The target is a DUF1844 domain-containing protein from an unclassified Planctomycetota bacterium.

Target sequence: MPQANFALFLSGLATEALIYLGEVENPLTKKKEKNLQRAKYSIDLLNIIEEKTKGNLSDQEKALLEQLLYDLRMRFVKASEK

Starting nanobody, numbered sequentially along the chain: QVQLQESGGGLVQPGGSLRLSCAASGSSFIIPAMGWYRQAPGKQREQVATITPYGETDYADSVKGRFTISRDNAKNTVYLQMNSLKPEDTAVYYCNALIYRPGGPVRYSWGQGTQVTVSS

Modelled complex:
């Protein structure tokens, strides 16, 4: 098992979002696929994490989480336009 | 830019073991997936193993039970433990990583490769 830390925990959720937004191939199927419901769920989890960790993150952790949420929300909007 | 540096290759007899390492360095990136690929002379590059941030793994059938991928996420380093090596495992082994920088493209980066030679 990889050693856990907060940034790597976030990267796992971001990875799931990217897969279901169709940005990268699903590593099990080897295909790009979209599942906007699953992508939204991963983004919603990141939103919950931001709320629950308010005031408890280092400046770098906070900036990373904000950048992830901003970027994934933008990709979600773009993916939803079809 | 992310730089990937492989190490641990070499010459080994059939049945022997080697451990490959690959460290990612650079600025401000997330690595959603890391893996090992290999290319034998005259053949196409093939997947050997991949690993996710959660530790989920995928292996080529030809190496299952003999090779083990692992990662140290704090160091952005991936390892390949290769046991019961066969002459057929002779190849250049390439590390690769899927790189995500918020606001940027999501794309793979590749190392320069390390030679593994299995012969008597």

All structures and binding outcomes here are computational estimates, and none has been measured.

The first round makes the swap Y100R in the binder's CDR3, and predicted affinity is lower. The tyrosine lies against target L18, L68 and D71 and hydrogen-bonds to D71. Arginine could in principle pair with that aspartate, but the variant cannot be placed reliably, perhaps because the leucines prefer a ring to a flexible, charged chain. The starting design remains the incumbent.

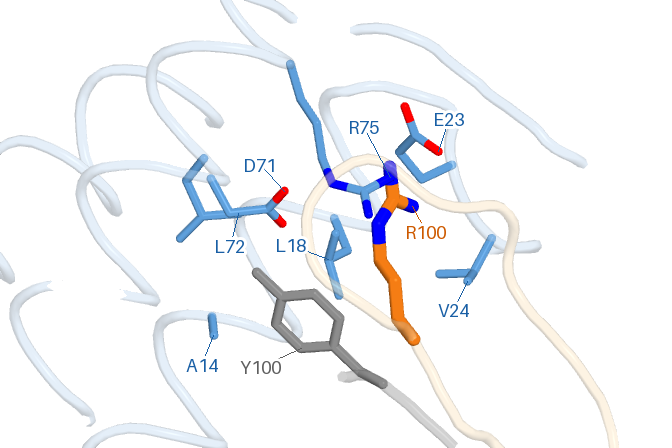
Y100R overlaid on the earlier pose near target L18, D71 and R75, with the old side chain gray, the new one orange and target residues blue. Dashes in these pictures mark polar contacts in a single prediction; the text counts only contacts that most of the models share.

Round two tries Y54R in CDR2, which outperforms the incumbent in silico. The tyrosine rests on target G12 and hydrogen-bonds to the backbone of L13, whereas the arginine only grazes target M1 and P2. These contacts do not explain the gain. Y54R is carried forward.

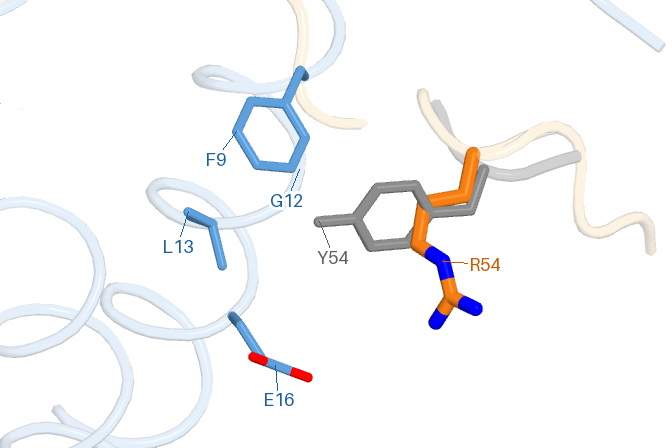
Y54R beside target F9, G12, L13 and E16.

Next, E56I+Y100R changes CDR2 and CDR3 together and scores far below the incumbent. Binder E56 leans on target L28, and Y100 occupies its site beside target D71; with both replaced, the binding geometry is uncertain. Y100R is already unfavorable alone. Isoleucine at 56 may add to the cost, but it is never tested separately.

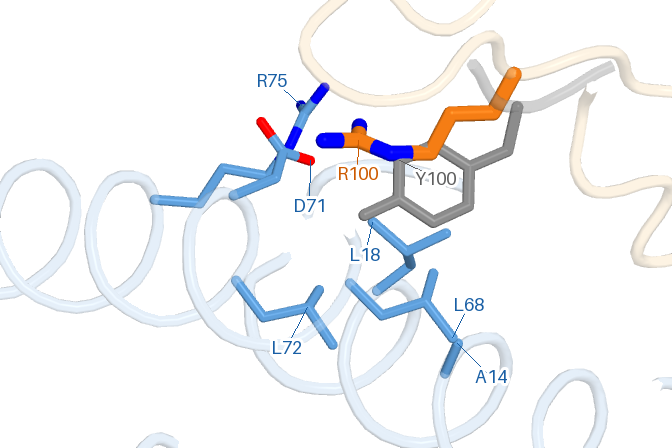
Y100R superimposed on the earlier pose, with target L18, L68 and D71.

Round four, Y100F+G104F in CDR3, is predicted to weaken binding. The first swap removes the hydroxyl that bonds to target D71. The second adds a bulky ring to a glycine whose backbone hydrogen-bonds to target R75, and might restrict the loop's shape. No dependable model of the complex emerges, so the new contacts are unknown.

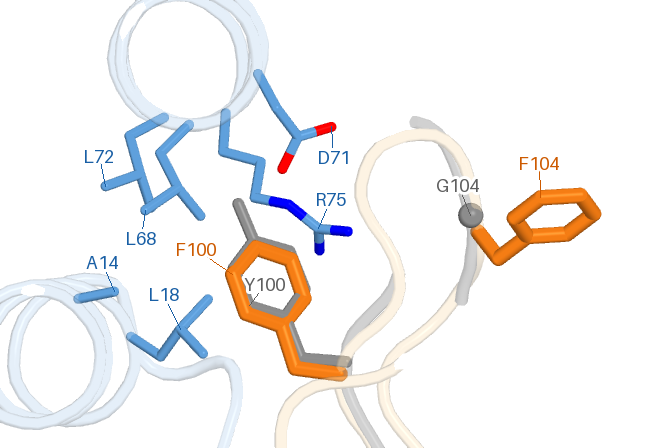
Y100F+G104F with target L18, L68, D71 and R75.

Round five takes Y100F alone, and it underperforms in silico. Phenylalanine keeps a ring for target L18 and L68 but has no side-chain hydrogen bond to offer D71. Although the variant's placement is unresolved, only the hydroxyl has changed, suggesting that this polar link matters.

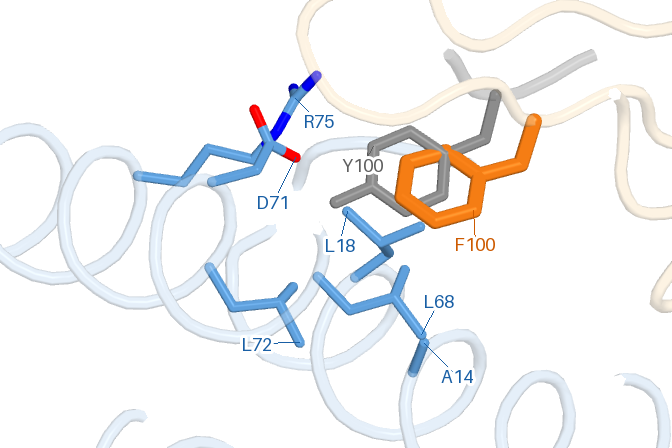
Y100F among target A14, L18, L68 and D71.

With E56R+P102H in round six, predicted affinity is much lower. The CDR2 swap reverses a charge beside target L28, while the CDR3 swap removes a proline resting on target Q67 and D71. Proline restrains the backbone and may hold the loop in shape. With no trustworthy structure for the pair, however, the loss cannot be assigned to either swap.

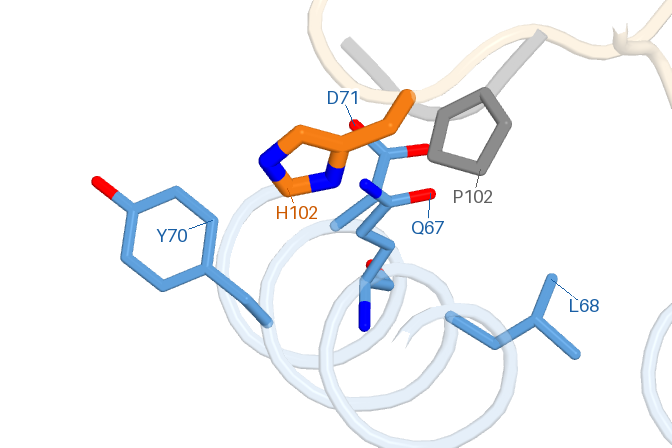
P102H near target Q67, L68, Y70 and D71.

Round seven, Y100L, scores far below the incumbent. Leucine is hydrophobic, like target L18 and L68, but has neither tyrosine's flat ring nor its hydroxyl for D71, and the variant finds no convincing placement. Taken with arginine and phenylalanine, this suggests that the site favors aromatic packing and a hydrogen bond together.

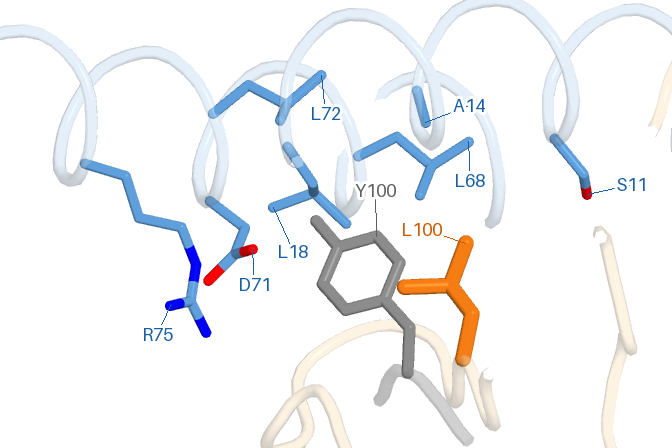
Y100L with target L18, L68, D71 and L72.

In round eight, the CDR1 pair P32R+A33F lowers predicted affinity. The proline sits against target T15, while the arginine merely brushes L8, S11, G12 and T15. Binder position 33 meets target P27 with either side chain. Elsewhere, binder I30 loses target L64 and L68, and binder T50 loses P27, so the added bulk may be nudging the surfaces apart.

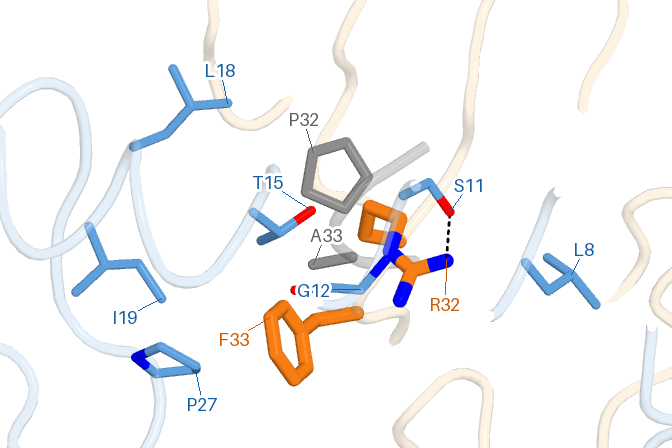
P32R+A33F alongside target S11, G12, T15 and P27.

Round nine combines L98F+P102N in CDR3 and is predicted to weaken binding sharply. In the incumbent, L98 meets target V24, and P102 meets target Q67 and D71. The variant's contacts cannot be established. Crowding by phenylalanine and a looser loop without proline are both plausible causes.

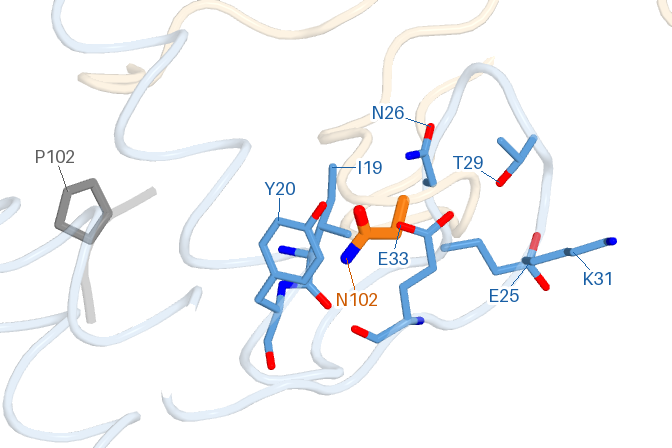
P102N overlaid on the earlier pose, with target I19, Y20, E25 and N26 among the residues drawn.

Round ten brings T52I+L98V, in CDR2 and CDR3, and predicted affinity is higher. Binder position 52 moves from target L28 to P27, whose nonpolar ring suits isoleucine, while the shorter V98 only skims target V24. Binder P32 gains contact with target V24, P53 with T15, and R54 with E16; binder I30 loses target L64, and A33 and T50 lose P27. The benefit may come from this broader resettling, and both swaps enter the incumbent.

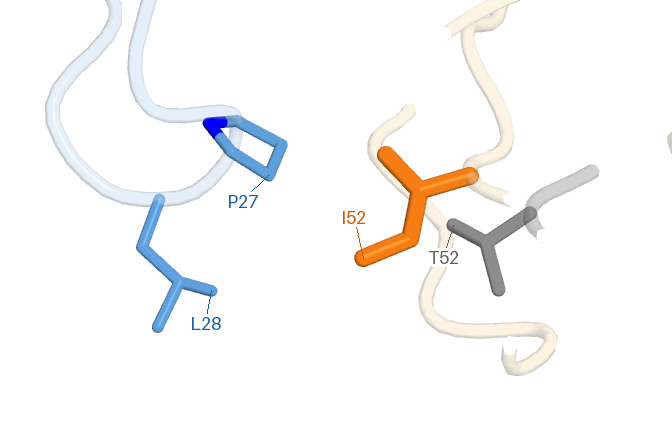
T52I beside target P27 and L28.

In round eleven, D58A+V106I scores above the incumbent. In CDR2, position 58 gives up a salt bridge with target K30, and the alanine settles against target P27. In CDR3, valine's glancing contacts give way to isoleucine packed against target L18 and V24, a hydrophobic patch that the extra carbon plausibly fills better. Binder framework residue Q47 now lies against K30, and binder T50 regains P27. Both swaps are kept, with their separate contributions unknown.

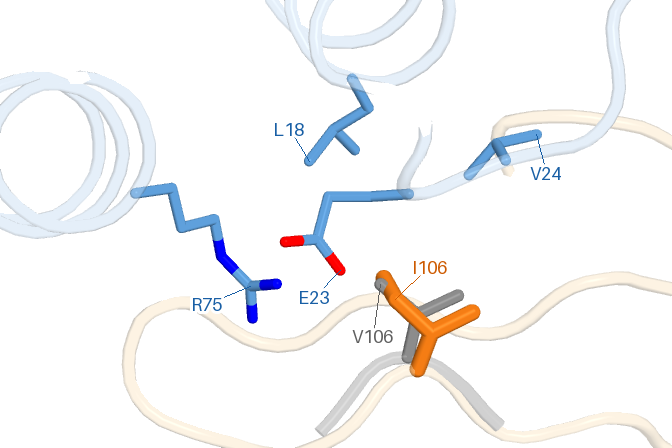
V106I with target L18, E23, V24 and R75.

Round twelve, S28G+P32L in CDR1, leaves predicted affinity essentially unchanged. Position 28 has no lasting target contact in either form. Leucine at 32 keeps target T15 and trades V24 for L18. Binder I30 and A33 recover target L64 and P27, and binder Y37 hydrogen-bonds to target K30, but binder P53 and A58 lose their contacts. The changes may cancel out, and the incumbent stays.

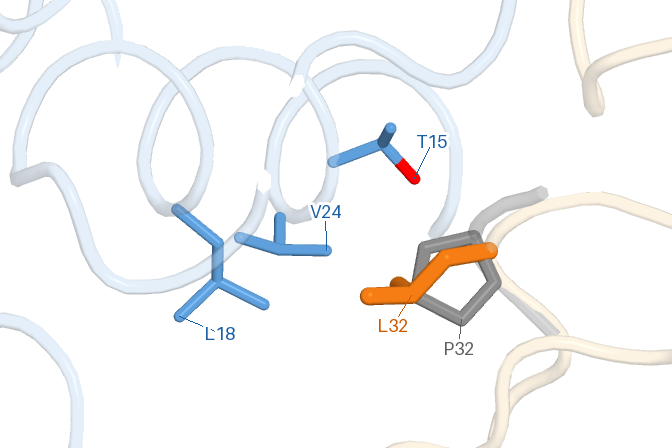
P32L near target T15, L18 and V24.

T50I+P102K, in round thirteen, underperforms by a wide margin in silico. T50 in CDR2 rests on target P27, and P102 in CDR3 now rests on target Q67 and L68. The variant has no reliable binding geometry. Lysine might seem a good partner for nearby target D71, but lost proline rigidity or extra bulk at 50 could outweigh any attraction.

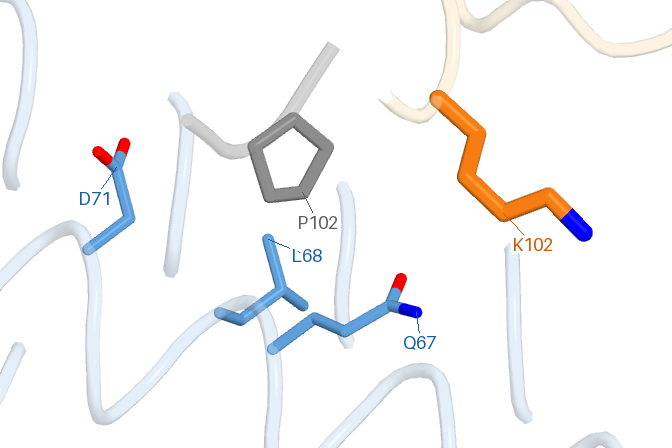
P102K superimposed on the earlier pose beside target Q67, L68 and D71.

Round fourteen makes V98L+R101I in CDR3, and predicted affinity falls. Position 98 contacts target V24 either way, and neither residue at 101 engages the target consistently. The surrounding contacts shift just as in round twelve, where the outcome is neutral, so they offer little explanation. Replacing a presumably exposed charge with a hydrophobic group may contribute.

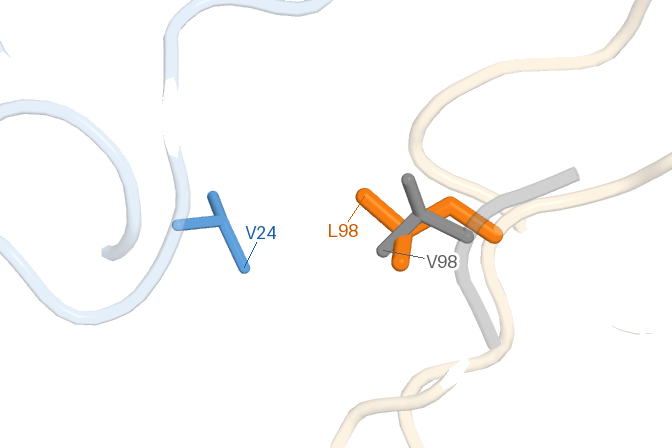
V98L beside target V24.

Round fifteen, I106V+Y108D in CDR3, scores below the incumbent. Returning to valine reduces the packing on target L18 and V24 to a light touch. Aspartate at 108 loses tyrosine's faint contacts with target E23 and K32, and binder T50 slips off target P27. This fits a preference for isoleucine at 106, though a negative charge near E23 could also be costly.

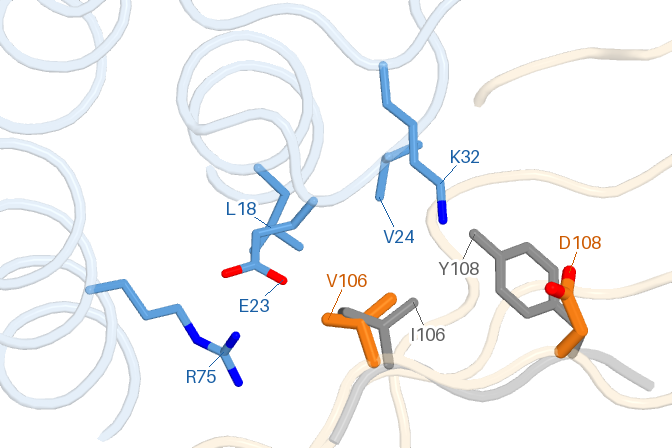
I106V+Y108D with target L18, E23, V24 and K32.

In round sixteen, P102H+G103S in CDR3 is predicted to weaken binding greatly. Histidine touches and hydrogen-bonds to target Q67 but lacks proline's contact with L68. Serine hardly reaches target D71, losing the backbone hydrogen bond that glycine makes, and binder T50 again leaves target P27. The new bond apparently cannot make up for a disturbed loop.

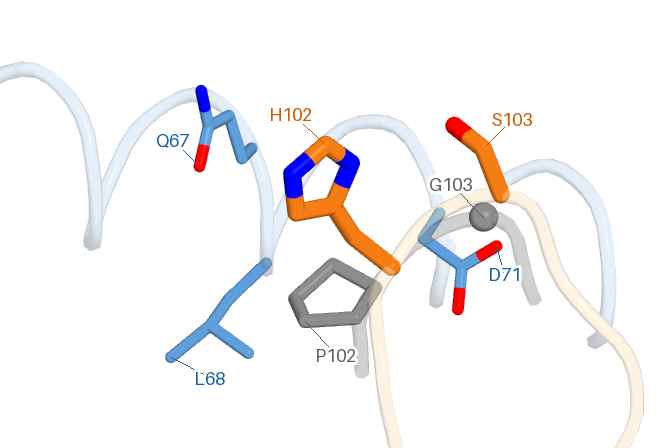
P102H+G103S near target Q67, L68 and D71.

The best design overall is the incumbent from round eleven, carrying T52I+Y54R+D58A+L98V+V106I. Its predicted affinity is far higher than that of the start, and its interface is modelled with moderate confidence.

Final sequence: QVQLQESGGGLVQPGGSLRLSCAASGSSFIIPAMGWYRQAPGKQREQVATIIPRGETAYADSVKGRFTISRDNAKNTVYLQMNSLKPEDTAVYYCNAVIYRPGGPIRYSWGQGTQVTVSS

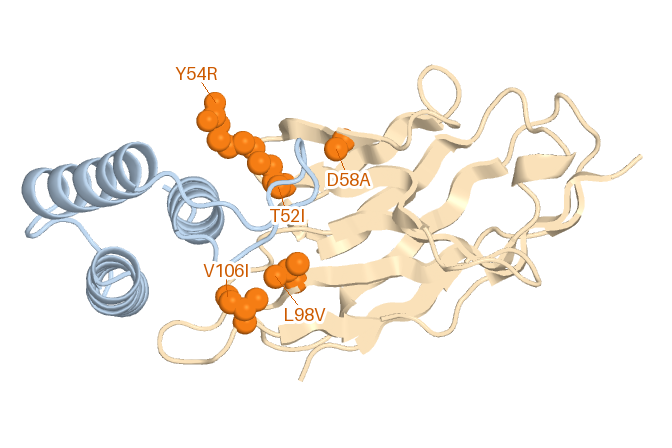
The whole final complex, with the target pale blue, the binder pale orange and side chains that differ from the start as orange spheres.

So what does this target want from a binder? The predictions favor a CDR3 with tyrosine at 100, its ring against target L18 and L68 and its hydroxyl bonded to D71. They favor keeping proline at 102 against target Q67 and L68, followed by glycines at 103 and 104, whose backbones bond to target D71 and R75.

Around that core, they favor modest nonpolar side chains, though these arrive in pairs: binder I106 on target L18 and V24, V98 on V24, and I52 and A58 on P27. At binder position 54 they prefer arginine to tyrosine, and in the final model it forms a salt bridge with target E16. Binder position 32 appears to accept proline or leucine against target T15.

The predictions argue against arginine, phenylalanine or leucine at 100, and against the bulky pair P32R+A33F. They also discourage replacing P102: every such variant scores far lower, although each carries a second swap.